# Substitutions in a nanobody against a Belliella aquatica PemK/MazF toxin

The target was a type II toxin-antitoxin system PemK/MazF family toxin from Belliella aquatica.

Target sequence: MGKKCEFKFKTVLVSFPFEDFKSHKVRPALCLTEPIGDHEHIVLAFISSKVPDFLDESDLLVDIDADLGETTGLIKNSVIRFHKIISIPKSLIKRQLGYIHGRNQNYIHEKKKKNCLAFSIYNALN

Starting nanobody, numbered sequentially along the chain rather than by an antibody scheme: QVQLVETGGGLVQPGGSLRLSCTASGFISSTARRTWYRQAPGKQRELVAVIGEDPDFTNYTDSVRGRFTISRDNTKNMVYLQMNSLKPEDTAVYYCNVRNSKSWGQGTQVTVSS

A model of the two together, with the target as the first chain:
Amino acid sequence: MGKKCEFKFKTVLVSFPFEDFKSHKVRPALCLTEPIGDHEHIVLAFISSKVPDFLDESDLLVDIDADLGETTGLIKNSVIRFHKIISIPKSLIKRQLGYIHGRNQNYIHEKKKKNCLAFSIYNALN
Amino acid sequence: QVQLVETGGGLVQPGGSLRLSCTASGFISSTARRTWYRQAPGKQRELVAVIGEDPDFTNYTDSVRGRFTISRDNTKNMVYLQMNSLKPEDTAVYYCNVRNSKSWGQGTQVTVSS
Repeated sequence: MGKKCEFKFKTVLVSFPFEDFKSHKVRPALCLTEPIGDHEHIVLAFISSKVPDFLDESDLLVDIDADLGETTGLIKNSVIRFHKIISIPKSLIKRQLGYIHGRNQNYIHEKKKKNCLAFSIYNALN
Repeated sequence: QVQLVETGGGLVQPGGSLRLSCTASGFISSTARRTWYRQAPGKQRELVAVIGEDPDFTNYTDSVRGRFTISRDNTKNMVYLQMNSLKPEDTAVYYCNVRNSKSWGQGTQVTVSS
């Protein structure tokens, strides 16, 4: 019996503390893994609504009105930044916005192949 | 063809509340993403709120987060926008939409004025 994915491929809002511990910034992110280890960390790629003029090879453009973006719950056209990967405790995930539909998950796999750091972390943990 | 009718707009003072309703008829999937947009005079139409197939999957533009709540009732094919703590900046014509539909209703005017 296969495991249900409870986090992987979900778009979420994450509360990430700044260095000063007094402010938290809520940011959208894409979950790349299920919880890992005894401390249940999840590897995430950050999502930015600041779409650059020139996309990096590690960027995936998300048009909220196209098929890729339709299920994500994002409010603005955005980029998933596969070079901005972080591992956090799952408790810092505030809520789910949506997900990447199975028919579109191939785009995520292609981006992991182009980012050695994200590829190494992603493959080792899954 | 999808037909959309927005109701519930009006004139309110700052700090007031309104509840907008969206009725939709035509060929609509009950699982379709539902949205509210608004357009202020001289500005482009902007997305305000979105609700997904799962009604818990909601998102909002930053200027309304914490003040507006989108909800849906699939049994009546209705979508709502509860607007609290209204500000003059919220003055606009509000439109609902269904998943990338290019058909728009007439919208409902919300005016927040002291």

Nothing here was measured in the lab, and every structure and outcome is a computational prediction.

## Asp56Met + Phe57Ile

The first variant paired Asp56Met with Phe57Ile in the nanobody's CDR2 loop, and it was predicted to bind far more weakly than the starting design. Asp56 had made a backbone hydrogen bond to the target's Arg95, while the ring of Phe57 rested against the target strand formed by Gln96, Leu97 and Gly98.

With both replaced, the nanobody could not be placed on the toxin with confidence, so there were no reliable new contacts to read. Neither substitution could be blamed individually, and the starting sequence remained the working design.

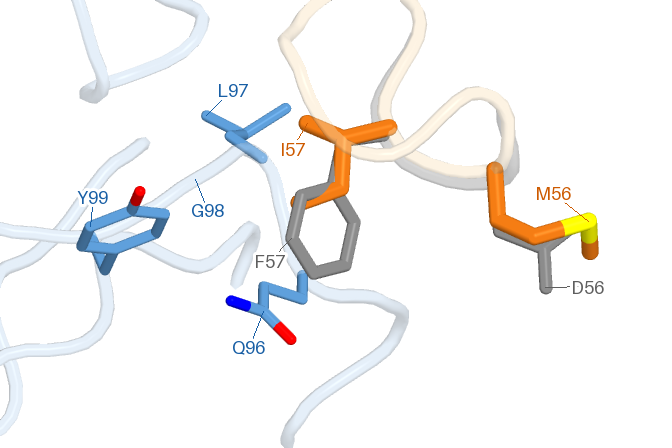
Phe57Ile and Asp56Met near the target's Gln96 to Tyr99, with old side chains in gray, new ones in orange and target residues in blue. Dashes in these pictures mark polar contacts in a single prediction; the text follows the consensus of the predictions, so the two can differ.

## Asp56Leu + Thr58Ser

Computed binding went down with Asp56Leu + Thr58Ser. Both CDR2 residues had hydrogen bonded through their backbones to the target's Arg95, and Thr58 had made a further hydrogen bond to it. The variant's position on the target was uncertain.

Serine keeps threonine's hydroxyl but lacks the branching that favors an extended backbone, and leucine replaces a small charged group with a greasy one. Either might have unsettled the loop.

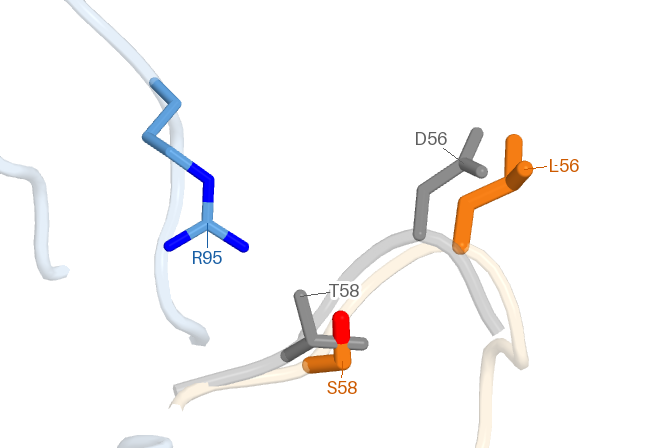
Thr58Ser and Asp56Leu beside the target's Arg95.

## Asp56Asn

On its own, Asp56Asn left computed binding about where it was. The nanobody's Asn56 only grazed the target's Arg95 and Gln96, without the earlier backbone hydrogen bond. Elsewhere, the nanobody's Val50 gained contact with the target's Ile75, and its Asn100 lost a hydrogen bond to the backbone of the target's Asp65.

Asparagine is close to aspartate in shape but neutral, which suggested that neither the charge nor the hydrogen bond at position 56 was essential. With no net gain, the working design kept Asp56.

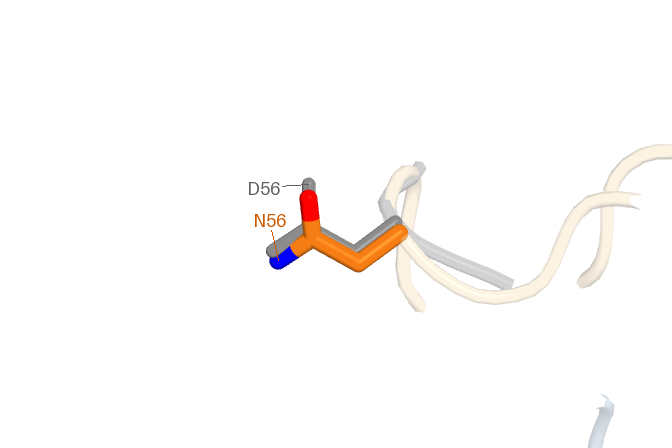
Asp56Asn, with no target residue near enough to be drawn.

## Asn59Leu

Asn59Leu, also in CDR2, made a much poorer predicted binder. Asn59 had hydrogen bonded to the backbone of the target's Gly73 while lying against its Leu97, and no dependable binding mode emerged without it.

Leucine is similar in size and might seem a good neighbor for Leu97, but its side chain cannot form hydrogen bonds. A plausible reading is that this spot needed a polar group to satisfy the target's backbone.

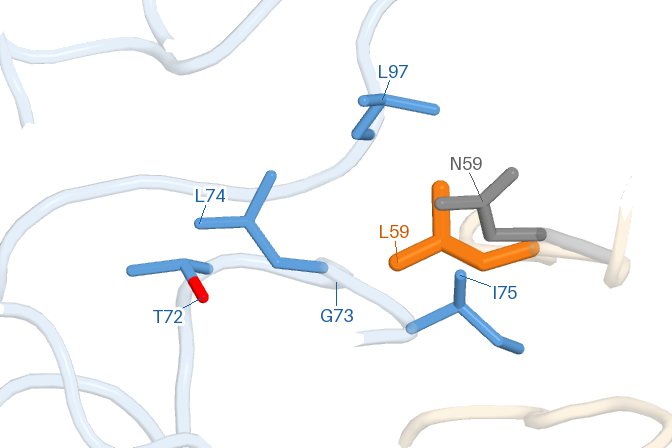
Asn59Leu, overlaid on the earlier design's pose, with the target's Thr72 to Ile75 and Leu97.

## Phe57Tyr

The Phe57Tyr variant underperformed badly in silico. Phe57 had covered the target's Gln96, Leu97 and Gly98, whereas the tyrosine version found no convincing position on the toxin.

The only chemical difference is a hydroxyl at the tip of the ring. That group needs both room and a hydrogen bonding partner, and the site may have lacked one or both.

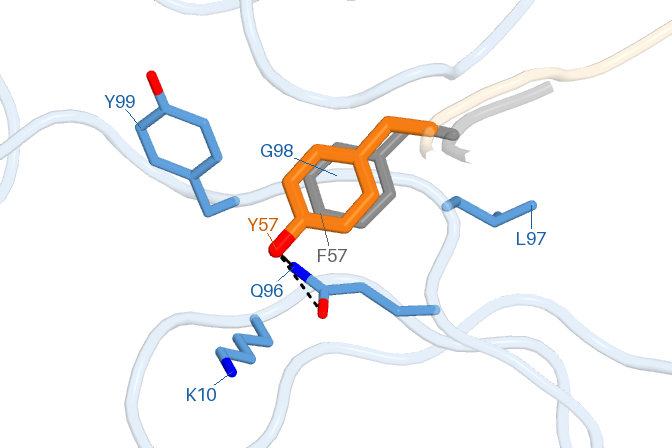
Phe57Tyr with the target's Lys10 and Gln96 to Tyr99.

## Phe57Tyr + Arg99Lys

Combining Phe57Tyr with Arg99Lys in CDR3 also sent computed binding sharply down. The nanobody's Arg99 had leaned on the target's Glu70 and formed a salt bridge with it, though it also sat near the like-charged Arg103 of the target.

Lysine kept the positive charge, but the modelled complex was too uncertain to show whether the bridge survived. Since Phe57Tyr alone had caused a large drop, this variant said little about lysine.

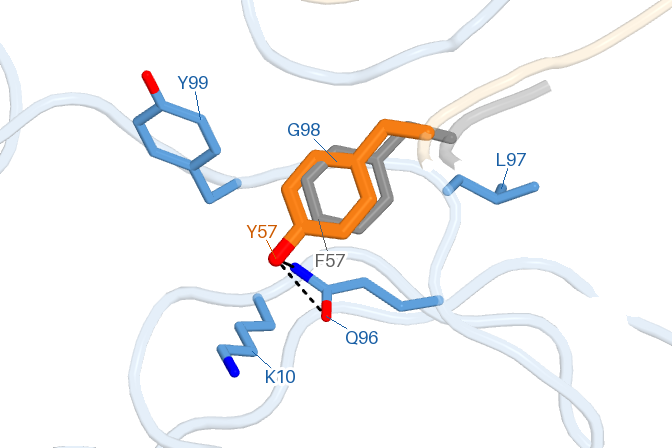
The Phe57Tyr substitution of this pair, with the target's Lys10 and Gln96 to Tyr99.

## Phe57Gln

With Phe57Gln, the nanobody was predicted to bind much more weakly. The ring's packing along the target's Gln96 to Gly98 gave way to an unresolved binding mode. Glutamine is flexible and ends in an amide that is costly to pull out of water, so the result hinted that this stretch of the target preferred a nonpolar cover.

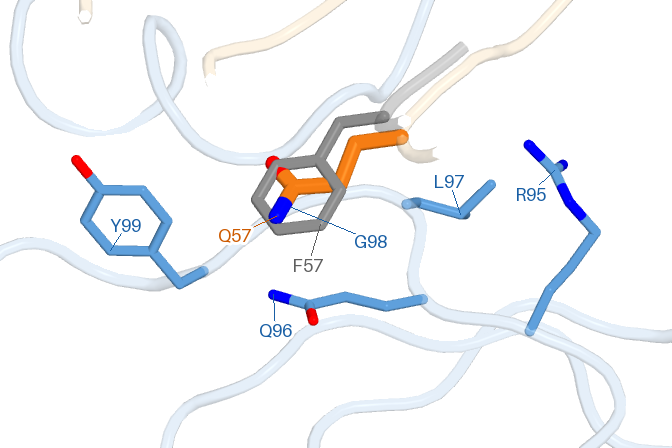
Phe57Gln beside the target's Arg95 to Tyr99.

## Asp56Pro

Asp56Pro produced a far poorer predicted binder, with no trustworthy placement on the toxin. Losing the backbone hydrogen bond to the target's Arg95 was unlikely to be the whole reason, because Asp56Asn had lost it at no apparent cost.

Proline restricts backbone angles, and here it directly followed the nanobody's Pro55. Consecutive prolines may have forced CDR2 out of the shape that presented residues 57 to 59 to the target.

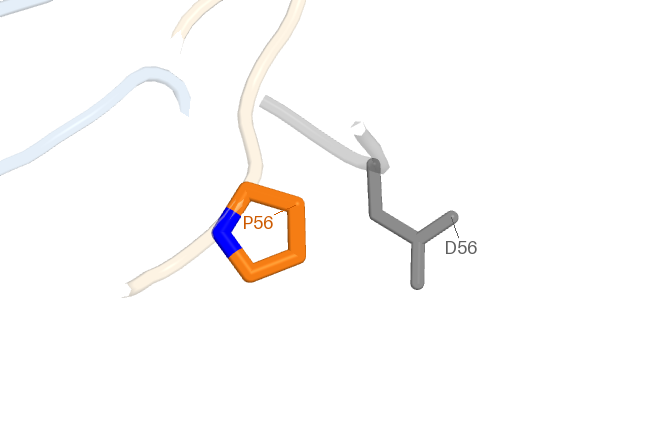
Asp56Pro, overlaid on the earlier design's pose, with no target residue within drawing range.

## Phe57Thr

Computed binding fell steeply for Phe57Thr, and the model no longer settled on a clear complex. Threonine is short, partly polar and branched right next to the backbone. It probably could not supply the nonpolar surface that Phe57 had laid over the target's Gln96, Leu97 and Gly98.

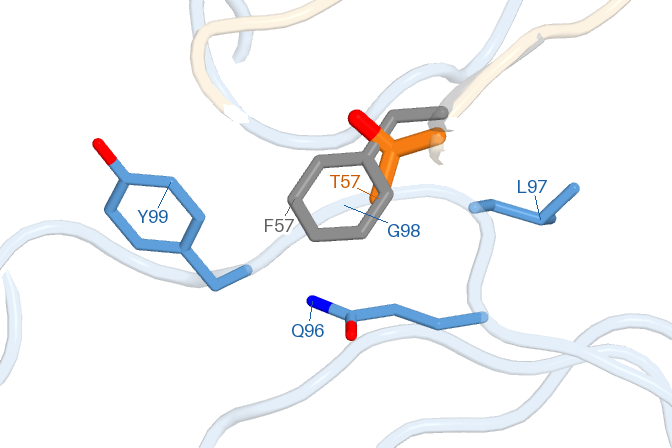
Phe57Thr with the target's Gln96 to Tyr99.

## Phe57Asp + Arg99Thr

Phe57Asp + Arg99Thr underperformed the working design by a wide margin in silico. One substitution put a negative charge where the ring had met the target's strand, and the other removed the positive charge that had paired with the target's Glu70.

No reliable arrangement of the two proteins was found. Aspartate fitted the pattern of polar residues faring badly at position 57, but its effect could not be separated from that of threonine.

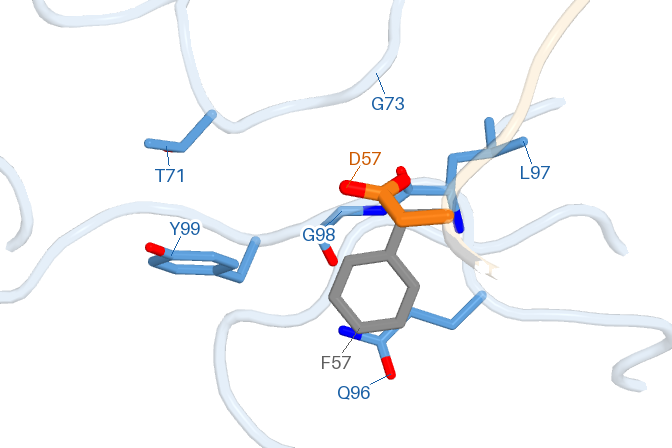
The Phe57Asp substitution of this pair, overlaid on the earlier design's pose, with the target's Thr71, Gly73 and Gln96 to Tyr99.

## Arg33Leu

In CDR1, Arg33Leu was predicted to weaken binding greatly. Arg33 had formed a salt bridge with the target's Asp65 and a hydrogen bond to the backbone of its Ile64. A leucine side chain can do neither, and the variant's docking was left in doubt. It apparently gave up those interactions without gaining enough in return.

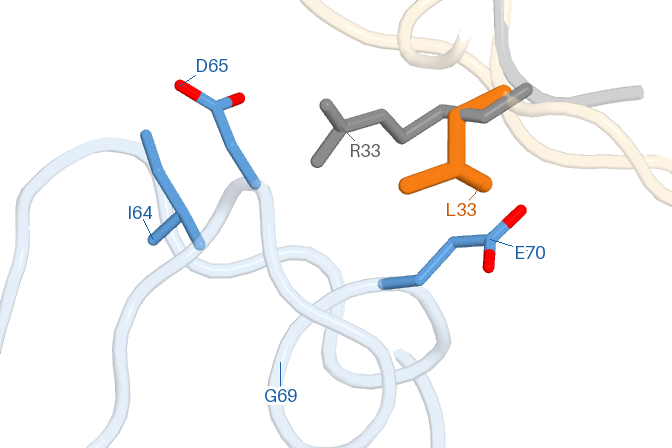
Arg33Leu, overlaid on the earlier design's pose, with the target's Ile64, Asp65, Gly69 and Glu70.

## Phe57Leu

The Phe57Leu variant was predicted to bind more tightly. Leu57 kept the contacts with the target's Gln96, Leu97 and Gly98 and added one with its Tyr99. The nanobody's Val50 also came to rest against the target's Ile75.

Leucine is as nonpolar as phenylalanine but smaller and not flat, which may have let it fit the strand more snugly. That reading also agreed with the poor results for tyrosine, glutamine and threonine, which all carry polar groups. This variant became the working design.

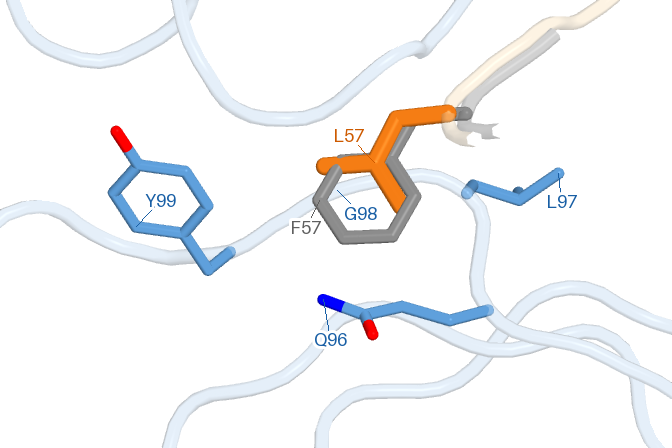
Phe57Leu against the target's Gln96 to Tyr99.

## Thr58Asn

Added to the Leu57 design, Thr58Asn drove computed binding far down. Thr58 had held the target's Arg95 through a backbone hydrogen bond, and the variant could not be positioned reliably.

Asparagine has the same backbone groups, so the contacts alone did not explain the loss. Like the serine tried earlier, however, it lacks threonine's branching and may have held the backbone less firmly in an extended shape.

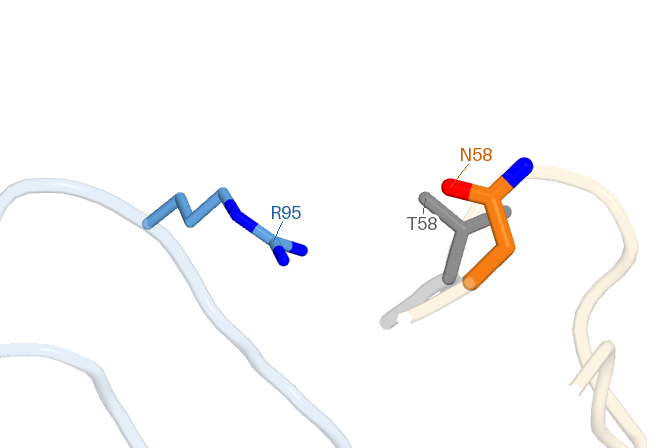
Thr58Asn next to the target's Arg95.

## Ala32Pro + Leu57Ile

Ala32Pro + Leu57Ile gave a much poorer predicted binder, with no clear binding mode. The nanobody's Ala32, in CDR1, had made no consistent contact with the toxin, while Leu57 had lain along the target's Gln96 to Tyr99.

Isoleucine branches closer to the backbone than leucine and may have fitted less well, or proline may have distorted CDR1. Both variants containing Ile57 fared badly, but each carried another substitution, so the case against isoleucine stayed circumstantial.

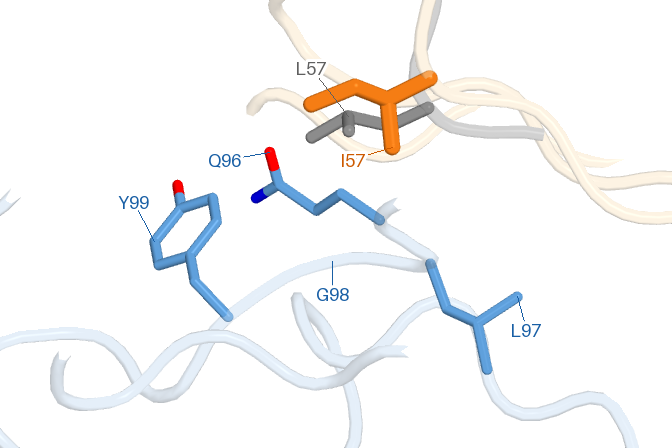
The Leu57Ile substitution of this pair, with the target's Gln96 to Tyr99.

## Glu53Gln + Arg99Lys

Glu53Gln + Arg99Lys performed about as well as the working design in silico. In CDR2, Glu53 had hydrogen bonded to the target's Tyr99, which Gln53 merely brushed. In CDR3, Arg99 had formed salt bridges with the target's Asp67 and Glu70, whereas Lys99 kept only the bridge and packing with Glu70.

These conservative substitutions thinned the polar contacts at no evident cost, suggesting that lysine could serve at this acidic patch. Neither was carried forward.

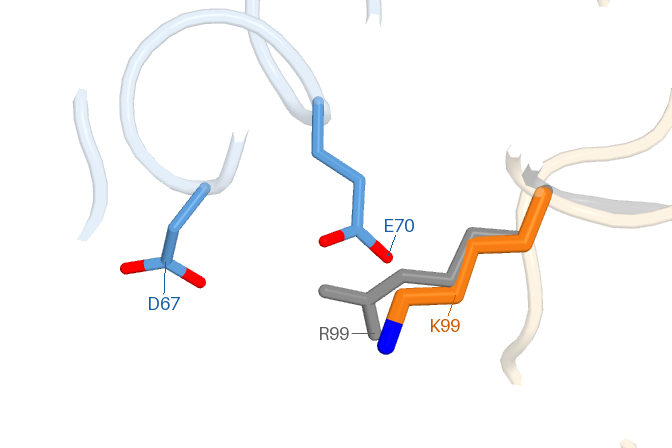
The Arg99Lys substitution of this pair, with the target's Asp67 and Glu70.

## Arg33Lys + Thr58Pro

The nanobody was predicted to bind far more weakly with Arg33Lys + Thr58Pro, and its placement became unreliable. Lysine kept the charge with which Arg33 had met the target's Asp65, but had less reach toward the backbone of its Ile64.

Proline has no backbone NH and could have disrupted position 58's hydrogen bond to the target's Arg95. It seemed the likelier culprit, although neither substitution was tested alone.

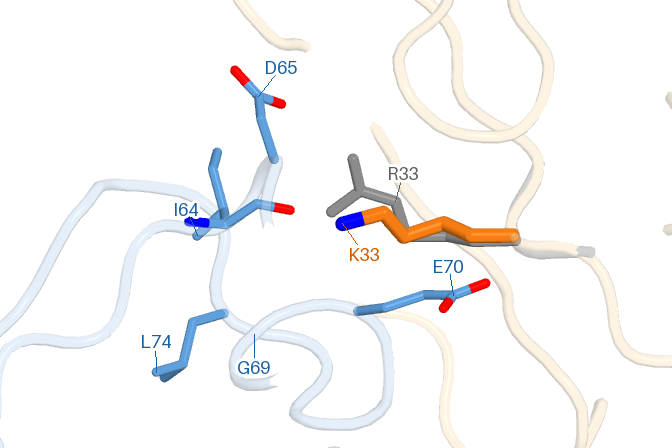
The Arg33Lys substitution of this pair, overlaid on the earlier design's pose, with the target's Ile64, Asp65, Gly69, Glu70 and Leu74.

## Arg33Phe + Arg34Leu

Arg33Phe + Arg34Leu in CDR1 strongly outperformed the working design in silico. Phe33 gave up arginine's interactions with the target's Ile64 and Asp65 and instead nestled against its Thr71, Gly73 and Tyr99. Position 34 made no lasting target contact before or after, and the nanobody's Asn100 gained a hydrogen bond to the target's Glu70.

The salt bridge from position 33 was therefore dispensable in this setting. A broad ring may have covered a surface that Leu33 could not, though that earlier variant also differed at positions 34 and 57. Leu34 might have helped indirectly by shaping the loop, so the gain belonged to the pair, and both were kept.

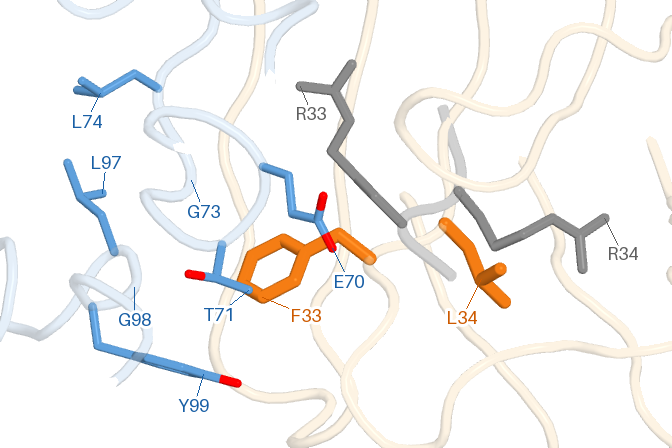
Arg33Phe and Arg34Leu near the target's Glu70, Thr71, Gly73, Leu74 and Leu97 to Tyr99.

## The final design

The best design overall carried Arg33Phe + Arg34Leu + Phe57Leu. It was a far better predicted binder than the starting nanobody, although confidence in its modelled interface was only moderate.

Final sequence: QVQLVETGGGLVQPGGSLRLSCTASGFISSTAFLTWYRQAPGKQRELVAVIGEDPDLTNYTDSVRGRFTISRDNTKNMVYLQMNSLKPEDTAVYYCNVRNSKSWGQGTQVTVSS

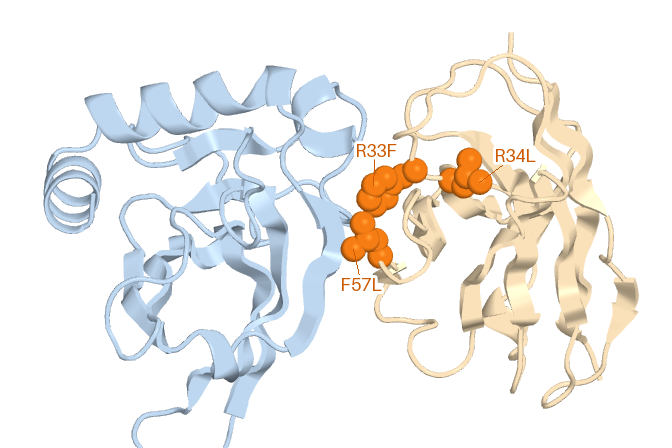
The whole final complex, with the target in pale blue, the nanobody in pale orange and the side chains that differ from the start as orange spheres.

## What this target wants from a binder

The predictions favored nonpolar side chains over the target's Gln96 to Tyr99 strand and the neighboring Thr71 to Ile75 loop. Leucine was the best residue tried at nanobody position 57, and Phe33, introduced with Leu34, spanned the strand and loop. The nanobody's Leu47 and Val50 added packing against the target's Ile75.

Around that patch, the models favored keeping the nanobody's Thr58, with its backbone bond to the target's Arg95, and a polar Asn59 facing the backbone of the target's Gly73. In the final model, CDR3's Arg99 hydrogen bonded to the backbones of the target's Ile64 and Leu74, while Asn100 did so with the backbone of its Ala66 and with its Glu70. Conservative substitutions at nanobody positions 53, 56 and 99 appeared tolerable in the designs where they were tried.

The predictions argued against polar groups at nanobody position 57, proline at 56, asparagine at 58, leucine at 59 and a lone swap to leucine at 33. Isoleucine at 57 and proline at 32 or 58 were also suspect, but were only seen alongside other substitutions.